# Shaping a minibinder against VP5

A tryptophan on a β-strand offers its broad ring at the binding site of VP5, a DNA binding protein from Gokushovirinae environmental samples. A 90-residue minibinder was varied against this site, with each round built on the current lead, the best design so far. All structures and effects on binding came from computer modelling rather than measurement.

Target sequence: MARYLVCAVRDAAIKAFNTPMYFRTREEAIRSFGDAVRDSKNADFANHASDYSMWYLGDWDDNGSLSPLSSPDCLIQAVDCLERISS

Starting binder: SMSKKQLIKLIIDQLEMDIAFLEQKGEEFAPFAEELKEFLEKIKNGDDEEAIKEIEKVVEFYEKNKDSGFPFKLQANSIKNILEEIKEKS

A model of the two together, with the target as the first chain:
Amino acid sequence: MARYLVCAVRDAAIKAFNTPMYFRTREEAIRSFGDAVRDSKNADFANHASDYSMWYLGDWDDNGSLSPLSSPDCLIQAVDCLERISS
Amino acid sequence: SMSKKQLIKLIIDQLEMDIAFLEQKGEEFAPFAEELKEFLEKIKNGDDEEAIKEIEKVVEFYEKNKDSGFPFKLQANSIKNILEEIKEKS
Repeated sequence: MARYLVCAVRDAAIKAFNTPMYFRTREEAIRSFGDAVRDSKNADFANHASDYSMWYLGDWDDNGSLSPLSSPDCLIQAVDCLERISS
Repeated sequence: SMSKKQLIKLIIDQLEMDIAFLEQKGEEFAPFAEELKEFLEKIKNGDDEEAIKEIEKVVEFYEKNKDSGFPFKLQANSIKNILEEIKEKS
């Protein structure tokens, strides 16, 4: 089974994914993305939140195999992170 | 479960992708890519202890530059989670 999730931020304005990264669970990815959105003075996330979302792209397992999903799975949008209080 | 060396390799792969992305994003981000290359060389050429120390410096570098227009904070959070697992195996 997957050991790490391969995730990436999608920028809808350019219809492209940024560099991928790894998280252990969907909740970890969502929390980390939300922290970055809320804490970032990066104008892109805060000023253009409607363009950014976090996606689950595939699995990386302990056999060293990368297994892409048949289609990317959107976990959360940046706008929703701005409405949420950190749990 | 992933070994310490496999987890370090995962971070190396992440850094190589970040470097490539920064180089393509524009000249204003090239200095960040060059700094990361220096960290990456030490991570690749050092033992596990040296690699861990250099990865901690990468996290600090990312956090200091979170306002640069590249989402260093998010990348730092990802690397920190992997680093925590590495330290649990010490």

Initially, the binder's M2 and L10 lay against that tryptophan, W60, and the target's Y4. Binder helix 4 ran across the target's M21, F23 and S32.

## Round 1: D67V

D67V was predicted to be harmless but no improvement, so the starting design remained the lead. In binder helix 3, the aspartate had hydrogen-bonded to the backbone of the target's K41, whereas valine found no lasting partner. That bond was apparently dispensable, or offset by new contacts along helices 1 and 4.

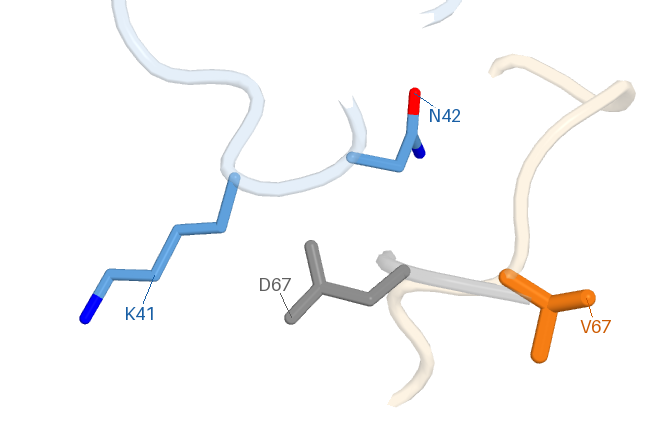
D67V near the target's K41 and N42, with the old side chain gray, the new one orange and target residues blue. In every panel, a dashed line is a polar contact in that particular model; the description keeps to bonds found in a majority of the models.

## Round 2: F21W

Computed binding hardly moved with F21W, which was not kept. The larger ring in helix 1 rested on the target's T19 instead of N18, seemingly trading one loop contact for a comparable one.

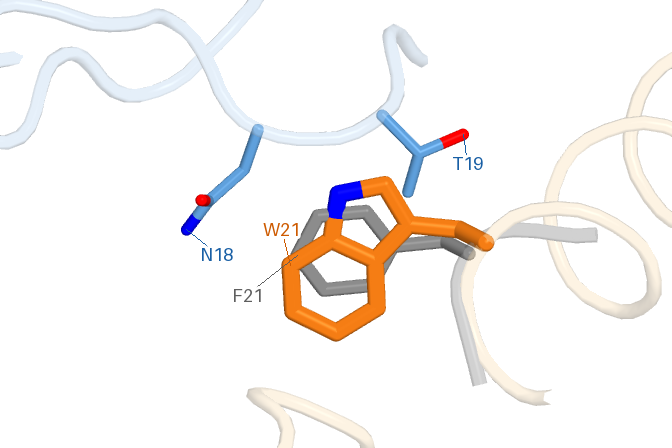
F21W beside the target's N18 and T19.

## Round 3: S1V/N81E

S1V/N81E was expected to leave affinity about the same and was set aside. At the binder's N-terminus, valine lost the backbone hydrogen bond to the target's D62. In helix 4, glutamate reached the target's F23 but replaced a hydrogen bond to E28 with a close approach of like charges. A new salt bridge from binder E85 to target R24 may have compensated.

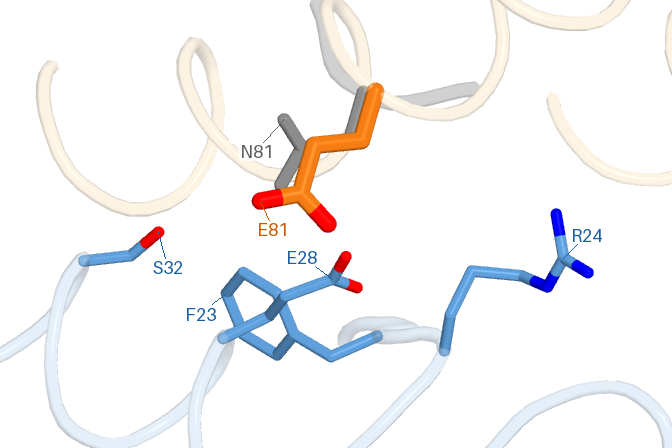
N81E among the target's F23, R24, E28 and S32.

## Round 4: D13L

D13L was expected to enhance affinity and became the current lead. The aspartate in helix 1 had made no consistent contact, but leucine packed against the target's W60, and binder Q14 also settled against target Y22. A nonpolar side chain probably suited the tryptophan ring better than a charge that prefers water.

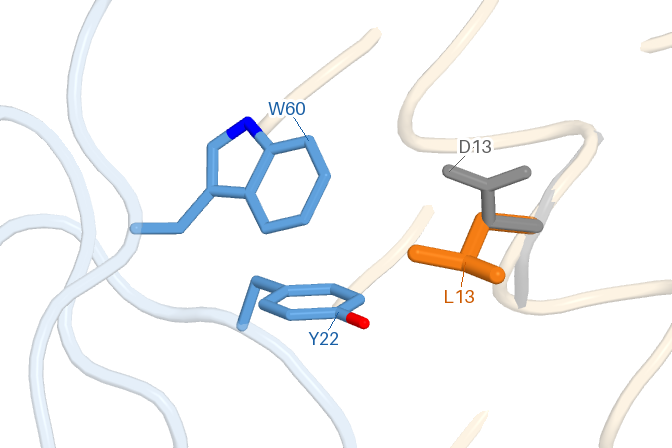
D13L with the target's Y22 and W60.

## Round 5: M17S

With M17S, computed binding went up, and the substitution joined the lead. Serine preserved the methionine's contact with the target's P20 and added a backbone hydrogen bond to T19. The smaller side chain may have let helix 1 fit this loop more comfortably.

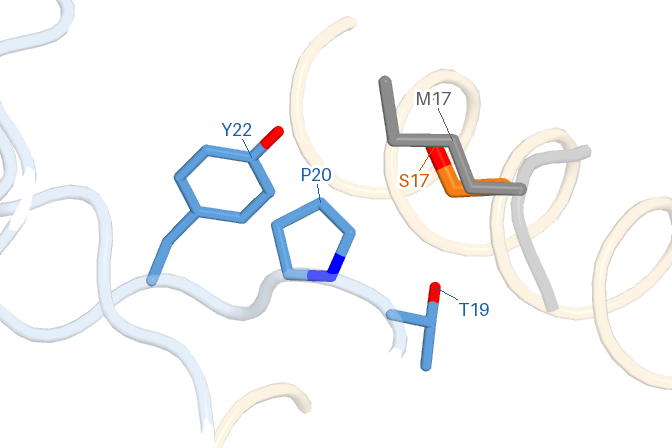
M17S next to the target's T19, P20 and Y22.

## Round 6: S78F

S78F was predicted to be very harmful and was rejected. The serine in helix 4 had nestled against the target's M21 and F23 while hydrogen-bonding to the backbone of Y22. The variant could not be reliably placed on the target. Phenylalanine cannot make that side-chain bond and was probably too large for the space.

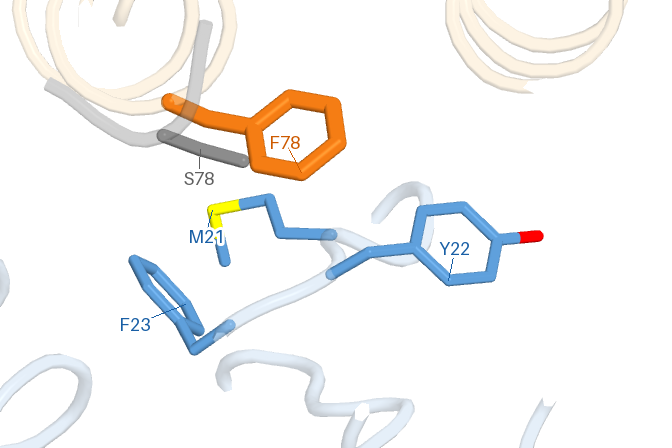
S78F at the target's M21, Y22 and F23.

## Round 7: L13M/K66R/E85L

Computed binding fell steeply with L13M/K66R/E85L, leaving the lead unchanged. Previously, binder L13 had touched the target's W60, K66 had formed a salt bridge with D39, and E85 had hydrogen-bonded to Y4. Leucine could not reproduce that last bond, but with no trustworthy model of the complex and three simultaneous substitutions, the cause stayed unclear.

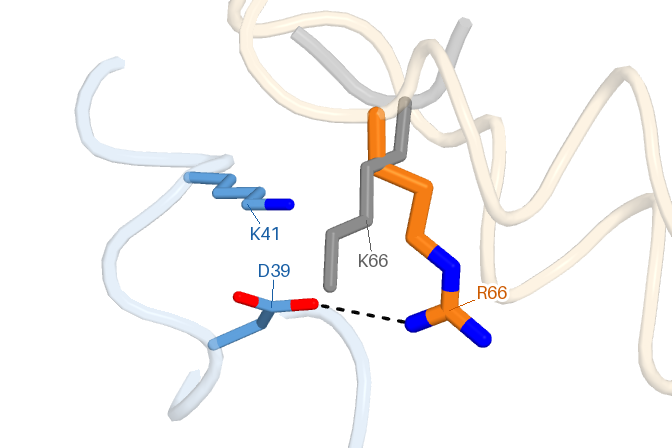
K66R near the target's D39 and K41.

## Round 8: F70Y

F70Y made little difference to predicted affinity and was not adopted. In helix 4, phenylalanine had leaned on the target's T19, which tyrosine only grazed. Binder Q75 picked up contact with T19, while S17 lost its backbone bond there, suggesting that this bond was not essential.

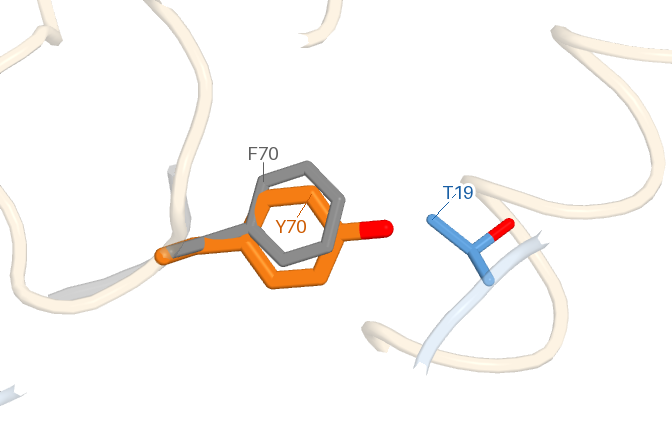
F70Y beside the target's T19.

## Round 9: F21L/E84L

F21L/E84L was expected to reduce affinity sharply and was discarded. In the lead, binder F21 had covered the target's N18 and T19, and E84 in helix 4 had formed a salt bridge with R24. No dependable binding arrangement emerged for the variant. Losing the ring, the charge or both could have been responsible.

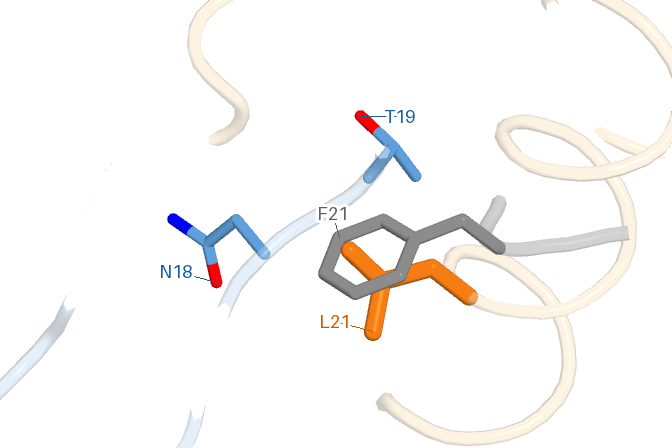
F21L with the target's N18 and T19.

## Round 10: L74F/E88D

Computed binding went down with L74F/E88D, so the lead stood. Binder L74 had sat among the target's M21, S32, F33, A36 and M54. Phenylalanine additionally reached V9 and F45, but binder Q14 lost its contact with M21. Position 88 had no stable partner in either form, which made crowding by the ring a plausible, though unisolated, cause. Touching more of the target did not ensure a better fit.

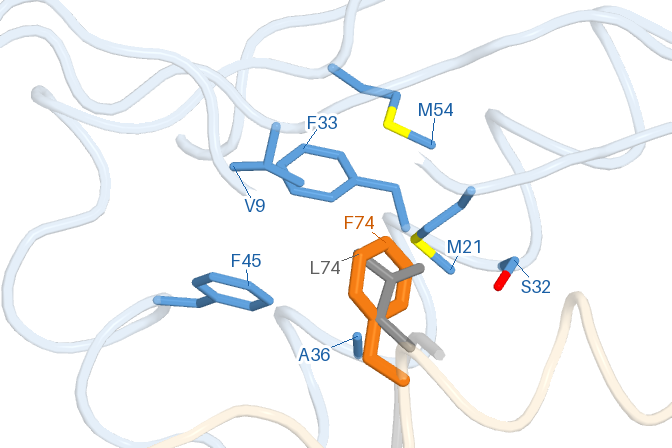
L74F among the target's V9, M21, S32, F33, A36, F45 and M54.

## Round 11: L13A

L13A was predicted to be harmful and was dropped. Alanine no longer held contact with the target's W60. Together with round 4, this suggested that position 13 needed a nonpolar side chain long enough to reach the ring.

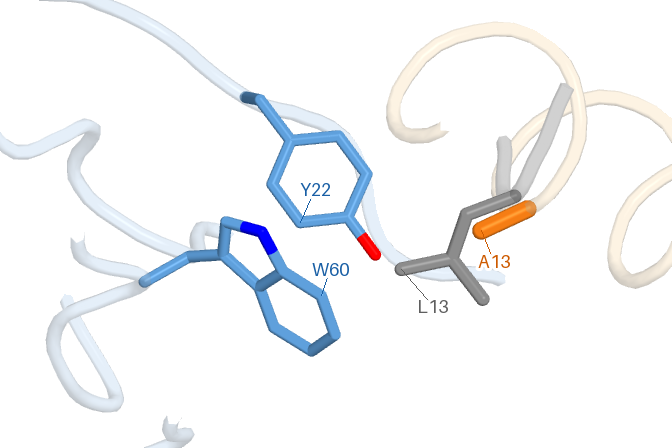
L13A facing the target's Y22 and W60.

## Round 12: N81G

N81G raised computed binding and gave a new lead. The asparagine had hydrogen-bonded to the target's E28, whereas glycine only brushed Y4, R24 and E28. Those contacts did not explain the gain. Removing the side chain may have eased crowding beside helix 4, which the glutamate of round 3 would not have done.

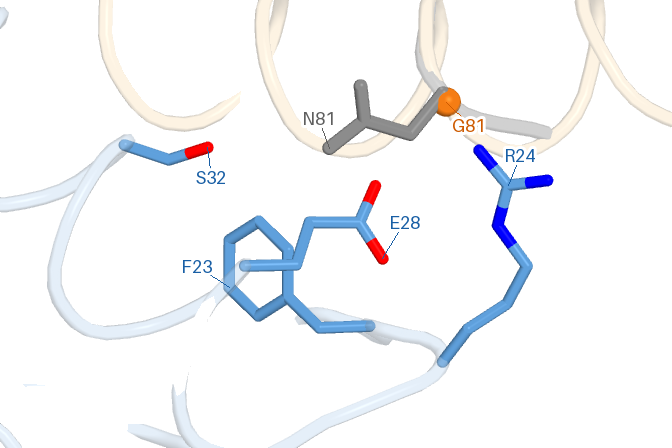
N81G near the target's F23, R24, E28 and S32.

## Round 13: A20K/P71D/N77T

A20K/P71D/N77T was predicted to be helpful, and all three substitutions were carried forward. Binder position 20 stayed clear of the target, and D71 touched the target's F45 as the proline had. T77 gave up the asparagine's hydrogen bond to the backbone of target S32. Binder K66 and L74 also lost some packing, so the contacts offered no clear reason for the improvement, and no single substitution could be credited.

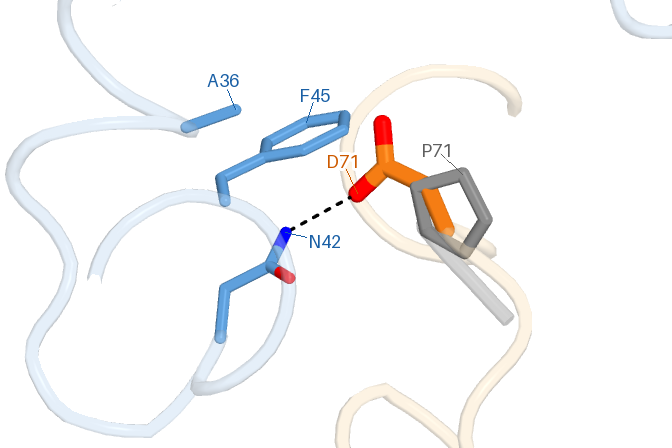
P71D with the target's A36, N42 and F45.

## Round 14: Q75A

Q75A was expected to reduce affinity and was not retained. The glutamine in helix 4 had hydrogen-bonded to the backbone of the target's P20 and lain against M21, which alanine scarcely reached. Binder Q14 and S78 also lost contact with M21, and S17 lost its backbone bond to T19. The glutamine thus seemed to help seat both helices.

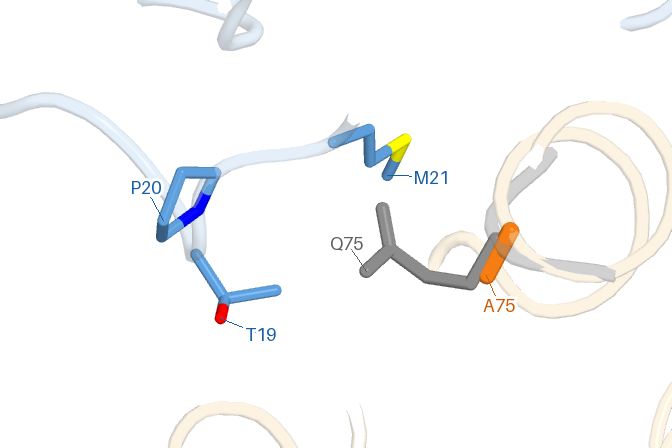
Q75A beside the target's T19, P20 and M21.

## Round 15: L13I/D18S/I82V

Computed binding dropped greatly with L13I/D18S/I82V, and the current lead held. Binder I13 still met the target's W60, and V82 still met Y4, but S18 lost the aspartate's hydrogen bond to target T19. Binder S17 and F70 also lost contacts with T19, the ring shifting toward the target's V9, F45 and Y52. A looser hold on the T19 loop may have contributed, though no substitution was isolated.

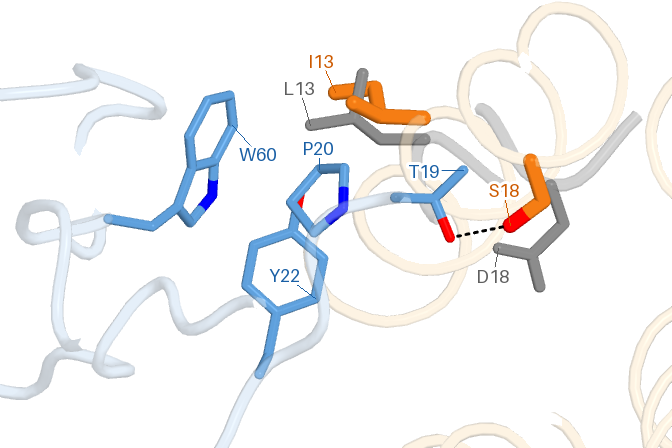
L13I and D18S with the target's T19, P20, Y22 and W60.

## Round 16: L13I/F70I

L13I/F70I was expected to enhance affinity and took over as the lead. Binder I13 maintained contact with the target's W60. Position 70 left T19 for the target's A36, V37 and F45, a nonpolar patch plausibly suited to isoleucine. Binder D67 gained hydrogen bonds to target K41 and N42, while K73 lost its salt bridge with D39. Neither substitution was tested alone, but the result suggested that L13I by itself did not explain the decline in round 15.

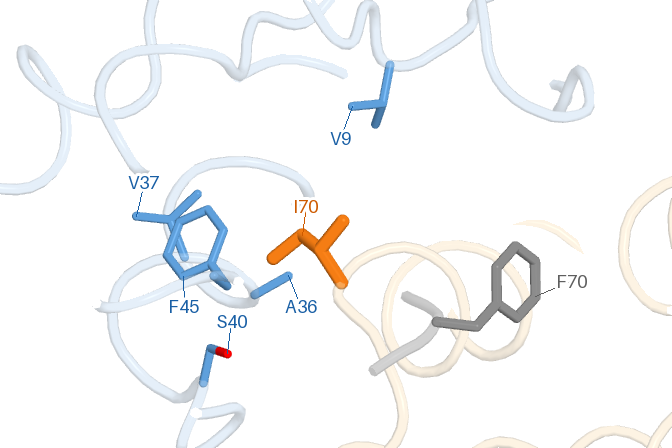
F70I near the target's V9, A36, V37, S40 and F45, with the old binder superimposed on the new pose.

## What the predictions favor

The round 16 design was the best overall, with a confidently modelled interface and predicted binding far above that of the start. It carried D13I, M17S, A20K, F70I, P71D, N77T and N81G.

Final binder: SMSKKQLIKLIIIQLESDIKFLEQKGEEFAPFAEELKEFLEKIKNGDDEEAIKEIEKVVEFYEKNKDSGIDFKLQATSIKGILEEIKEKS

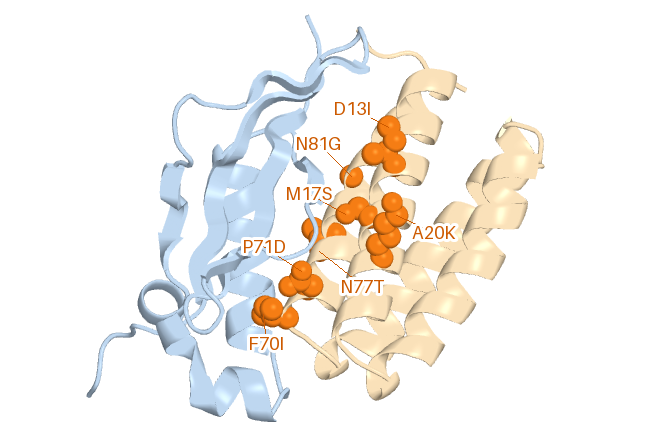
The final complex, with the target pale blue, the binder pale orange and side chains that differ from the start as orange spheres.

The predictions favored nonpolar cover for the target's Y4 and W60, supplied by binder M2, L7, L10 and I82, with leucine or isoleucine at 13 reaching the tryptophan. In helix 4, the best design placed L74 against the target's M21 and F33, and I70 against A36, V37 and F45.

Elsewhere the models preferred small residues: serine at binder positions 17 and 78, and glycine at 81. Glutamine at 75 was also worth keeping. Binder D18, F21, K66, E84, E85 and I82 were changed only in harmful combinations, apart from the neutral F21W, so their individual importance remained uncertain.

The predictions argued against aspartate or alanine at 13, alanine at 75, and a bulky ring at 78 or, less certainly, at 74.